# Side-chain swaps in a minibinder for a glycosyltransferase 2-like protein

The target, a glycosyltransferase 2-like domain-containing protein from Candidatus Amesbacteria: MRSPPTIDAVIPCFNESSTVASVITACINSQCFNKIITVDDASTDQSPSVLQTYSSQIQLIKHNQNLGKFAAVLTAIKNSKADLVFLLDADLINLTPQLLSQSIDAFNRHPIDMLIIPFKSGLLDFLTRKVHWNEIQSGQRILRRHHFLKLKKYHRARFALETILNQQAILHQWKTQVFYPPQPLIPITPSKLKKHGLLKGLAEEVRMCREIILFTSLSDHIRQCQYILHPPKLPR

The starting binder: MLEALKIALEIVKEILKNNPDMEEEDRELLEDFEEALEDFVEEIDANGGKFDDEELEIAFAVLIYVSGLRMTYL

Here is the predicted structure of the unmutated complex.
């Protein structure tokens, strides 16, 4: 009888002291992971102190300077021996152990290469859901560890990790699936943590969208949507 | 810029008034936005209509967002 694939949680962290504990706690309580690997990407807030309180339950790795999300994820994956990695952002406020186990079950139900779990954005959600940003740019993903290791050459790219993964899925024809949880995943925004936060959060959402548009052409976005949302049919 | 923001505030008020079948979650979010925008406009107006760099970034984002709302609801 073949053993089920092993899976590690991978949590890149930069200045998420208010939320990272709830993400780690959901991972611990799920009992799904061989390791929970967290990378502190030279945080300047209380994130290192929060992460240290979990030191007996996680593998904590620290960067000496801010290298960006891709580099942080790559660092974690280089320290993994699991078959699968579950990428999780540190800013989720409603992550549950049940969602984690359901997502892993969904990945294992069929022979796929990548699962994407969408998020709900803030004020711009009415637009970002219509153009499928919530799927295409989601940081919550399950994928095979060896697929990510082939991407070492992008470790210095400060581009959106998610765009690179989508492009690799198209290039190598990865079998992908989007898993829609009963409750959408909600990342916290800095604006919700501060006085008058709604407008500052809107400004951050607009800036992020502009940066993605400048990095990813409209044709690239359309191609990613077509592949991710309408994947080739699986052979029998 | 301040005049554009005042117009944006009126557009939001018009959308809220003229869309009674709006989803409750969307309406609540837009009501919170209207309140935040009204406070922002009052603060800028009280300071003689002067914006710092962060306030200008917020102002542009508001105009983009309200333009999207107008296209969706009007």
């Amino acid at each position: 009888m073949r053993s089920p694939p092993t899976i590690d949680a991978v949590i890149p962290c930069f200045n998420e002291s208010s939320t990272v504990a709830s993400v780690i706690t959901a991972c611990i309580n799920s009992q799904c992971f061989n390791k929970i690997i967290t990378v502190d990407d030279a945080s300047t807030d209380q994130s290192p102190s929060v992460l240290q309180t979990y030191s007996s339950q996680i593998q904590l790795i620290k960067h000496n300077q801010n290298l960006g999300k891709f580099a942080a994820v790559l660092t974690a994956i280089k320290n993994s021996k699991a078959d699968l990695v579950f990428l999780l952002d540190a800013d989720l406020i409603n992550l549950t152990p049940q969602l984690l186990s359901q997502s892993i079950d969904a990945f294992n139900r069929h022979p796929i290469d990548m699962l994407i779990i969408p998020f709900k954005s803030g004020l711009l959600d009415f637009l970002t859901r219509k153009v499928h940003w919530n799927e295409i740019q989601s940081g919550q993903r399950i994928l095979r560890r060896h697929h990510f290791l082939k991407l070492k050459k992008y470790h210095r790219a400060r581009f959106a990790l998610e765009t690179i993964l989508n492009q690799q899925a198209i290039l190598h024809q990865w079998k992908t699936q989007v898993f829609y949880p009963p409750q959408p995943l909600i990342p916290i925004t800095p604006s919700k943590l501060k006085k008058h936060g709604l407008l500052k959060g809107l400004a951050e959402e607009v800036r992020m969208c502009r940066e993605i548009i400048l990095f990813t052409s409209l044709s690239d976005h359309i191609r990613q949507c077509q592949y991710i949302l309408h994947p080739p049919k699986l052979p029998r | 810029m301040l005049e554009a923001l005042k117009i944006a505030l009126e557009i939001v008020k018009e959308i809220l008034k003229n869309n009674p079948d709006m989803e409750e979650e969307d309406r609540e979010l837009l009501e919170d936005f209207e309140e935040a925008l009204e406070d922002f406009v009052e603060e800028i107006d009280a300071n003689g209509g002067k914006f710092d760099d962060e306030e200008l970034e917020i102002a542009f984002a508001v105009l983009i967002y309200v333009s999207g709302l107008r296209m969706t609801y009007l």

The site spans two target segments, Lys120 to Arg129 and Lys192 to Arg207, which mix hydrophobic and basic side chains. The binder faces it with helices 2 and 3. It has 74 residues, so all higher residue numbers belong to the target.

All structures and outcomes here are computed, not measured. Each candidate is built on the template, the best design so far, and compared with it.

## Glu25 to Leu, Leu37 to Lys, Val62 to Thr, Ile64 to Val

Val62 packs against Leu199, while Glu25, Leu37 and Ile64 only graze Lys120, Leu199 and Val206, respectively. How does this candidate fare?

Result: Predicted binding is reduced, and the binder finds no reliable placement. Polar groups beside Leu199 may be costly, but no swap is tested alone.

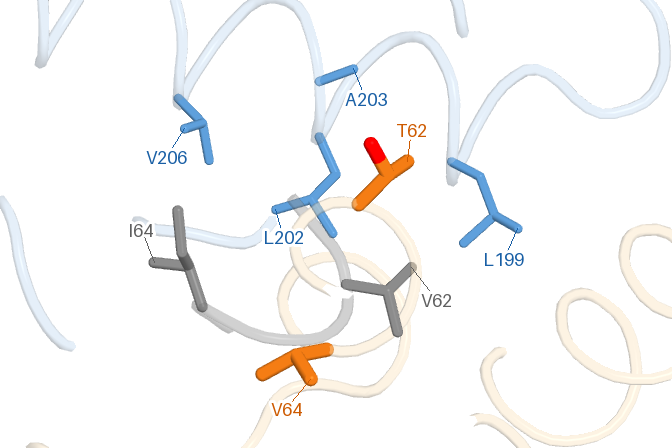
Val62 to Thr and Ile64 to Val, overlaid on the template's pose near Leu199 and Val206, with old side chains gray, new ones orange and target residues blue. These views use one predicted model apiece and draw its polar contacts as dashes; the description keeps to bonds found in a majority of the models.

## Phe33 to His, Ala36 to Val

Both original residues rest on Leu199 from helix 2. What do an imidazole and a branched side chain do here?

Result: The calculation disfavors the pair and leaves the docking uncertain. Histidine may be too polar for this leucine surface, or valine too bulky.

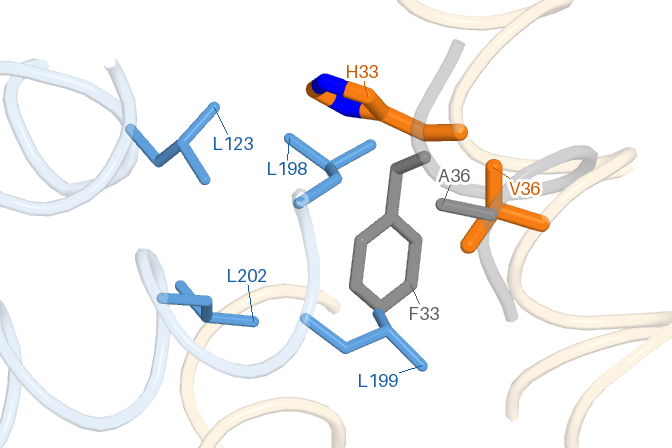
Phe33 to His and Ala36 to Val, with Leu123, Leu198 and Leu199.

## Leu29 to Glu, Asp32 to Asn, Glu57 to Gln, Ala61 to Phe

Leu29 contacts Leu123, Asp32 brushes Leu198, Glu57 pairs with Arg207, and Ala61 nestles against Leu202, Ala203 and Val206. Which way does the prediction move?

Result: Computed binding goes down, with no dependable complex. Phenylalanine plausibly overfills the space at 61, and glutamine cannot keep the salt bridge.

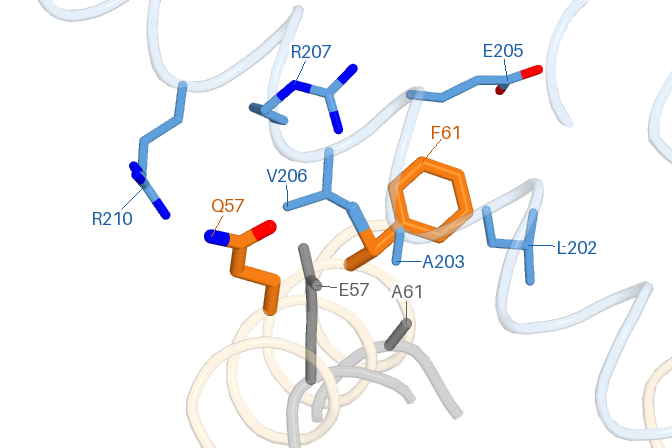
Ala61 to Phe and Glu57 to Gln, with Leu202, Ala203, Val206 and Arg207.

## Leu29 to Asp, Ala36 to Ser

Leu29 lies on Leu123 and Ala36 on Leu199. What happens when both turn polar?

Result: Predicted binding is greatly improved, and this candidate becomes the template. Ser36 meets both Leu198 and Leu199, while Asp29 only skims Lys120 and Leu123. Elsewhere, Asp26 pairs with Arg129, Glu43 pairs with Lys195, and Phe40 reaches His196. Helix 2 may settle into a better position along the site, though neither swap can be credited alone.

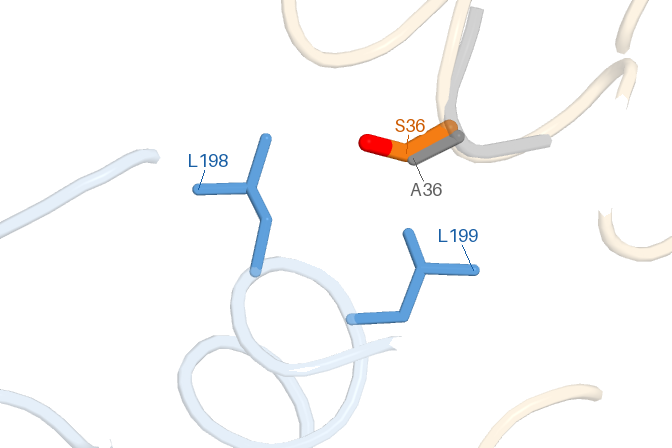
Ala36 to Ser, with Leu198 and Leu199.

## Glu54 to Arg, Glu57 to Lys

On helix 3, Glu54 forms a salt bridge with Lys200, and Glu57 forms one with Arg207 while touching Ala203. What follows from reversing both charges?

Result: The predicted effect is strongly negative, and no clear binding mode emerges. Repulsion from the target's basic residues is the likely cause.

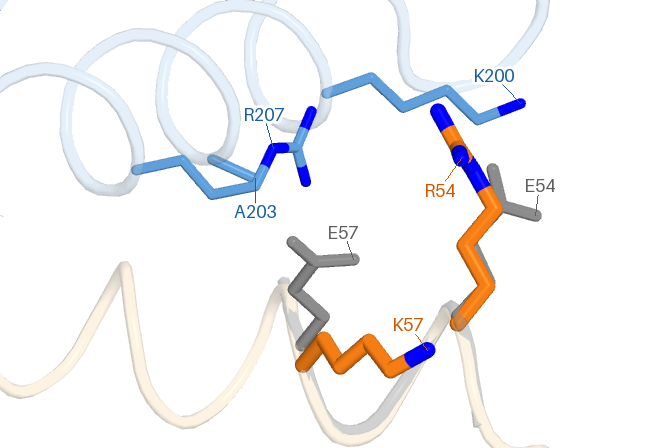
Glu54 to Arg and Glu57 to Lys, overlaid on the template's pose beside Lys200 and Arg207.

## Glu43 to Lys, Thr72 to Ile

Glu43 pairs with Lys195 and hydrogen-bonds to His196; Thr72 leans on Phe126. How does the combination compare?

Result: Computed binding goes down. Ile72 keeps Phe126 and adds Lys130, but Lys43 has no lasting partner and Phe40 leaves His196. Losing the anchor at 43 probably outweighs the extra packing.

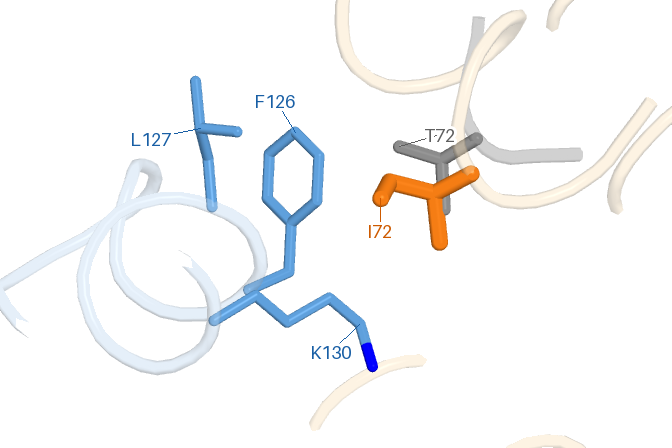
Thr72 to Ile, with Phe126 and Lys130.

## Val62 to Thr, Tyr65 to Ala

Val62 now sits at the fringe of Leu199 and Leu202. Tyr65 spans Leu123, Leu124, Phe126 and Leu202. What does the calculation make of this pair?

Result: It is strongly disfavored. Thr62 stays marginal, Ala65 retains only Leu202, and Thr72 loses Phe126. Removing the ring likely leaves a gap between the two target segments.

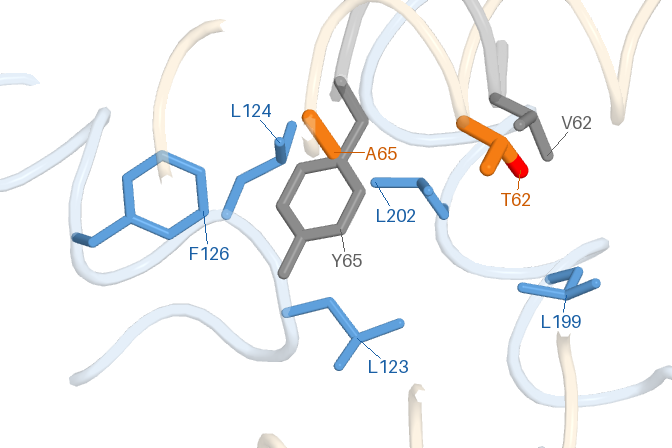
Tyr65 to Ala and Val62 to Thr, with Leu123, Leu124, Phe126 and Leu202.

## Glu23 to Lys, Leu37 to Met, Phe40 to Trp

Glu23, in a loop, has no stable partner. Leu37 grazes Leu199, and Phe40 covers His196 and Leu199. What is the net effect?

Result: Predicted binding is essentially unchanged, so the template stays. Trp40 keeps the same neighbors, Met37 packs against Leu199, and Asp29 pairs with Lys120. However, Lys23 approaches the like-charged Arg129 and the Glu54–Lys200 bridge disappears. Gains and losses may cancel.

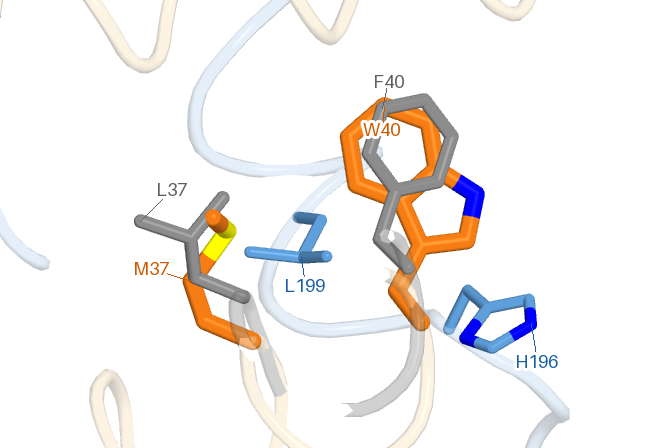
Phe40 to Trp and Leu37 to Met, with His196 and Leu199.

## Glu23 to Asn, Asp32 to Gly, Phe40 to Leu, Glu57 to Lys

Glu23 is unpaired and Asp32 brushes Leu198. Phe40 contacts His196 and Leu199, and Glu57 contacts Ala203 and Arg207. Where does this candidate land?

Result: Computed binding goes down sharply, without a trustworthy pose. Lysine at 57 again presumably repels Arg207. Glycine could also loosen helix 2, and leucine offers less surface than a ring.

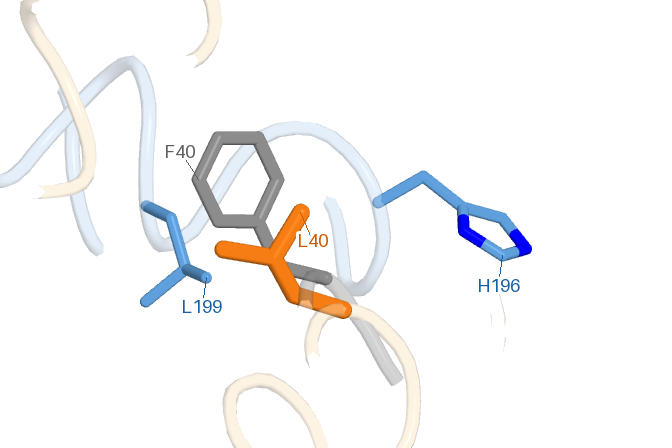
Phe40 to Leu, with His196 and Leu199.

## Ser36 to Ile, Glu43 to Gln, Thr72 to Tyr

Ser36 sits against Leu198 and Leu199, Glu43 engages Lys195 and His196, and Thr72 touches Phe126. How do two larger residues and a neutral amide perform?

Result: Predicted binding is greatly reduced. Ile36 keeps both leucines, but neither Gln43 nor Tyr72 holds a target contact, and Phe40 loses His196. Position 43 seems to need its charge, and tyrosine may not fit at 72.

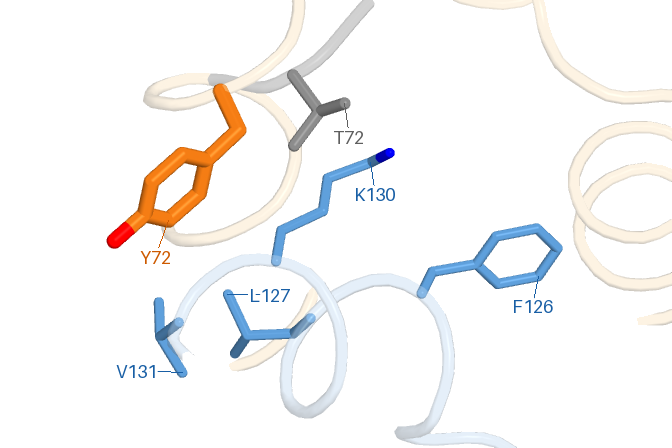
Thr72 to Tyr, with Phe126 and Leu127.

## Ile15 to Val, Gly68 to Leu, Tyr73 to Phe

Ile15, on helix 1, and Tyr73 make no lasting target contact. Gly68 lies just within reach of Phe126 and Leu127. What do these swaps bring?

Result: The calculation favors this candidate, which becomes the template. Leu68 packs against Leu127, Phe73 meets Phe126, and Glu23 gains a salt bridge to Arg129. Val15 remains off the interface. Fuller hydrophobic coverage is a likely reason, and replacing glycine may also steady helix 3.

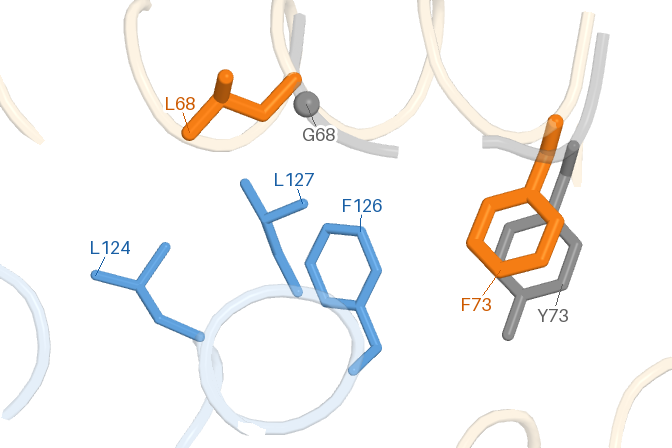
Gly68 to Leu and Tyr73 to Phe, with Phe126 and Leu127.

## Asp39 to Phe, Phe40 to Met

Asp39 lightly touches His196, while Phe40 rests on both His196 and Leu199. What comes of moving the ring back one position?

Result: The predicted effect is negative. Phe39 finds no partner, Met40 keeps only Leu199, and Glu43 lets go of Lys195 and His196. A ring at 40 appears to help seat this end of helix 2.

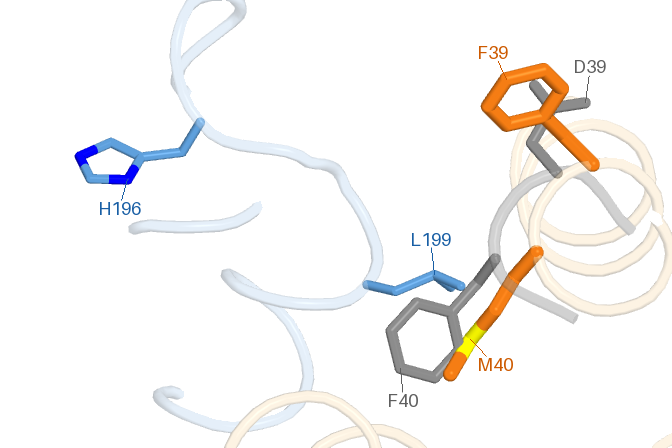
Asp39 to Phe and Phe40 to Met, with His196 and Leu199.

## Glu25 to Leu, Ser36 to Thr, Phe40 to Trp

Glu25 now pairs with Lys120 but also lies near the acidic Asp125. Ser36 contacts Leu198 and Leu199; Phe40 contacts His196 and Leu199. How does the prediction respond?

Result: Computed binding goes down. Thr36 and Trp40 keep their neighbors, and Leu25 touches Lys120 without a salt bridge. Asp32 loses the bridge it makes to Lys192 in the template, and Asp26 nears Asp125. Added bulk may nudge helix 2 out of place.

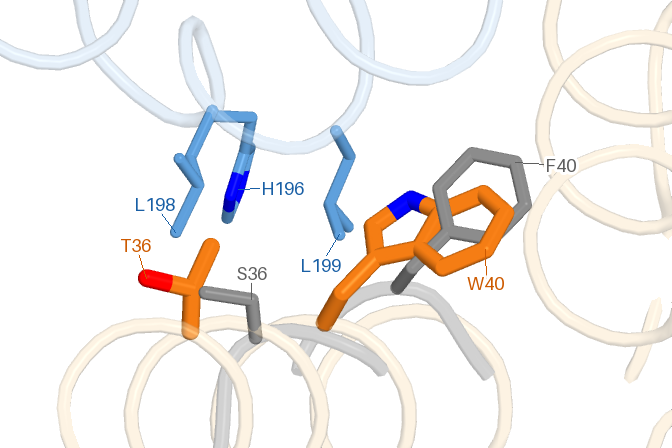
Ser36 to Thr and Phe40 to Trp, with His196, Leu198 and Leu199.

## Glu25 to Gln, Asp29 to Glu, Tyr65 to Glu

Glu25 pairs with Lys120, Asp29 rests on Leu123, and Tyr65 lies among Leu123, Leu124, Phe126 and Leu202. What does rearranging the acids do?

Result: The calculation strongly disfavors it. Gln25 only skims Lys120, while Glu29 takes over that salt bridge and hydrogen-bonds to the Asp125 backbone. Glu65 loses Leu123 and Phe126, and Glu23 parts from Arg129. A carboxylate in place of the ring probably suits this hydrophobic patch poorly.

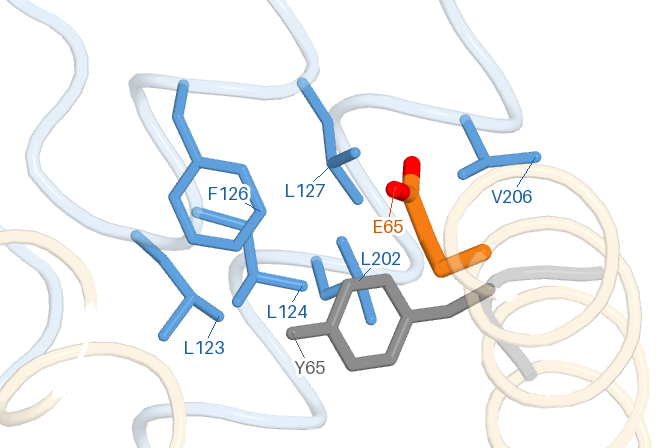
Tyr65 to Glu, with Leu123, Leu124, Phe126 and Leu202.

## Asp29 to Ile, Asp32 to Glu, Ser36 to Ala, Leu68 to Met

Asp29 touches Leu123, Asp32 pairs with Lys192, Ser36 meets Leu198 and Leu199, and Leu68 meets Leu127. How does this set compare?

Result: Predicted binding is much reduced. Ile29, Ala36 and Met68 keep the same partners, while Glu32 loses Lys192 and merely brushes Leu198. The contacts hardly explain so large a drop, although the swaps at 29 and 36 undo the polar pair adopted earlier.

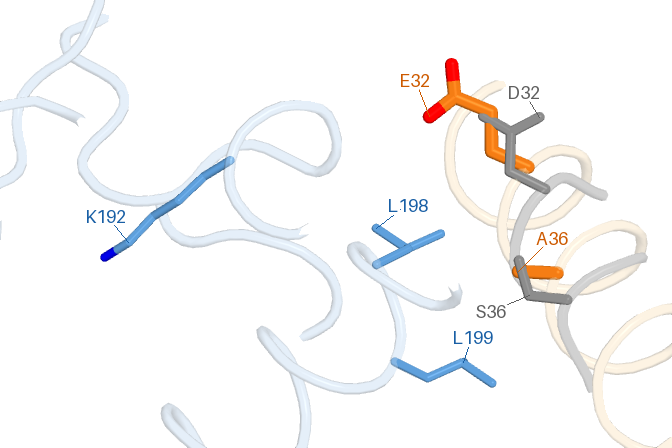
Ser36 to Ala and Asp32 to Glu, with Lys192, Leu198 and Leu199.

## Phe33 to Ile, Val62 to Thr, Thr72 to Gln

Phe33 links Leu123 and Leu199, Val62 grazes Leu199 and Leu202, and Thr72 touches Phe126. What is the outcome?

Result: The predicted effect is negative. Gln72 adds a hydrogen bond to Lys130 and Thr62 stays peripheral, but Ile33 trades Leu199 for Leu198. The Glu23–Arg129, Asp32–Lys192 and Phe40–His196 contacts vanish, suggesting that helix 2 shifts without the ring at 33.

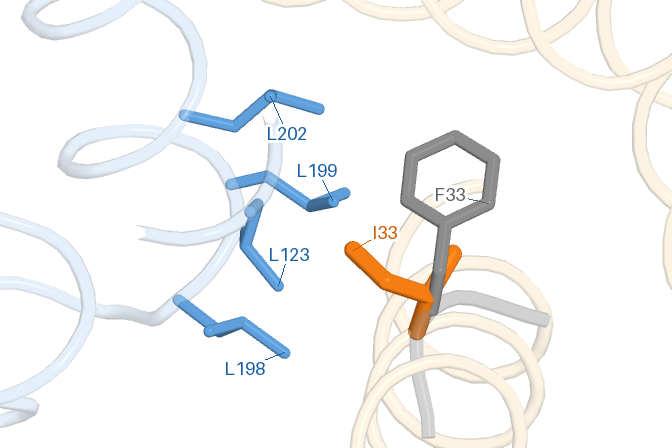
Phe33 to Ile, with Leu123, Leu198 and Leu199.

## Glu14 to Arg, Glu25 to Gly, Ile64 to Thr, Thr72 to Val

Glu14 is off the interface, and Glu25 pairs with Lys120 near Asp125. Ile64 grazes Val206, and Thr72 rests on Phe126. Which way does this candidate go?

Result: Computed binding goes up, and it becomes the template. Thr64 packs against Val206, Val72 keeps Phe126, and Phe33 also reaches Leu202. Arg14 and Gly25 hold no target contact. Valine offers Phe126 a nonpolar surface of threonine's size, and glycine removes a possible repulsion with Asp125, but no single cause is isolated.

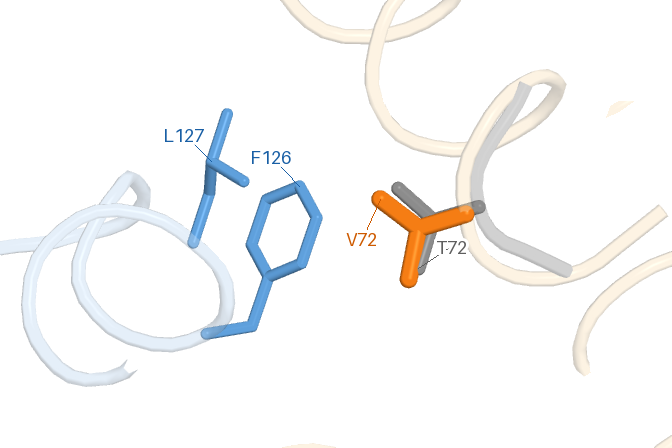
Thr72 to Val, with Phe126 and Leu127.

## Phe33 to Ala, Leu37 to Met, Glu43 to Leu

Phe33 contacts Leu123, Leu199 and Leu202, Leu37 skims Leu199, and Glu43 engages Lys195 and His196. How do these replacements fare?

Result: The predicted effect is strongly negative. Ala33 keeps only Leu123, Met37 remains marginal, Leu43 just brushes His196, and Tyr65 loses Leu124. The candidate likely suffers from giving up both central packing and a charged anchor.

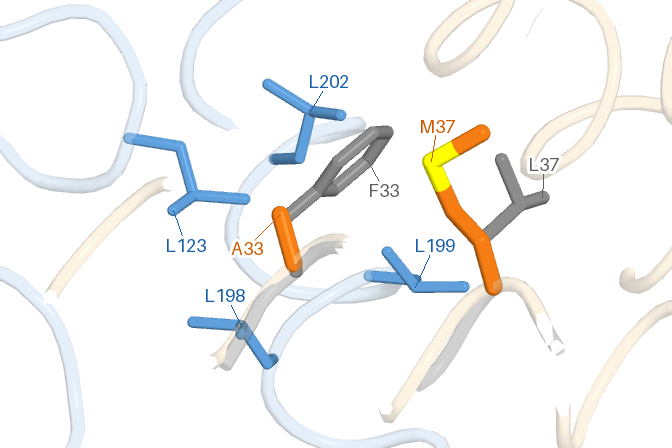
Phe33 to Ala and Leu37 to Met, with Leu123, Leu199 and Leu202.

## What the predictions favor

The best design overall: MLEALKIALEIVKRVLKNNPDMEEGDREDLEDFEESLEDFVEEIDANGGKFDDEELEIAFAVLTYVSLLRMVFL

It carries Glu14 to Arg, Ile15 to Val, Glu25 to Gly, Leu29 to Asp, Ala36 to Ser, Ile64 to Thr, Gly68 to Leu, Thr72 to Val and Tyr73 to Phe. Its predicted binding is far better than the starting binder's, and its interface is modeled with confidence.

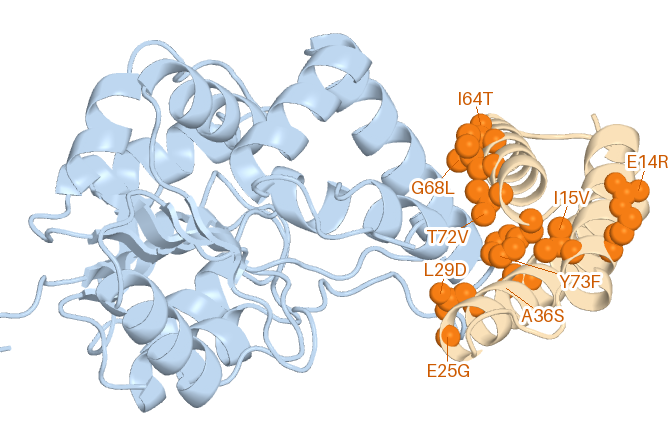
The final complex, with the target pale blue, the binder pale orange and side chains that differ from the start as orange spheres.

Because the swaps come in groups, preferences at single positions are inferences. The predictions favor an aromatic center: Phe33 and Tyr65 linking Leu123 to the Leu199 and Leu202 surface, and a ring at 40 against His196. Ile58 and a small Ala61 pack alongside, with Thr64 on Val206. Leu68, Leu69, Val72 and Phe73 extend the nonpolar cover over Phe126 and Leu127.

Around this center, they favor acids facing the target's bases: Glu23 and Asp26 at Arg129, Asp32 at Lys192, Glu43 at Lys195, Glu54 at Lys200 and Glu57 at Arg207. The short polar pair Asp29 and Ser36 accompanies the largest predicted gain, whereas the bridge from position 25 to Lys120 appears dispensable.

The changes to avoid are those found in disfavored candidates: removing the rings at 33, 40 or 65, neutralizing or reversing the charges at 43 and 57, enlarging 36 or 61, and placing polar threonine at 62.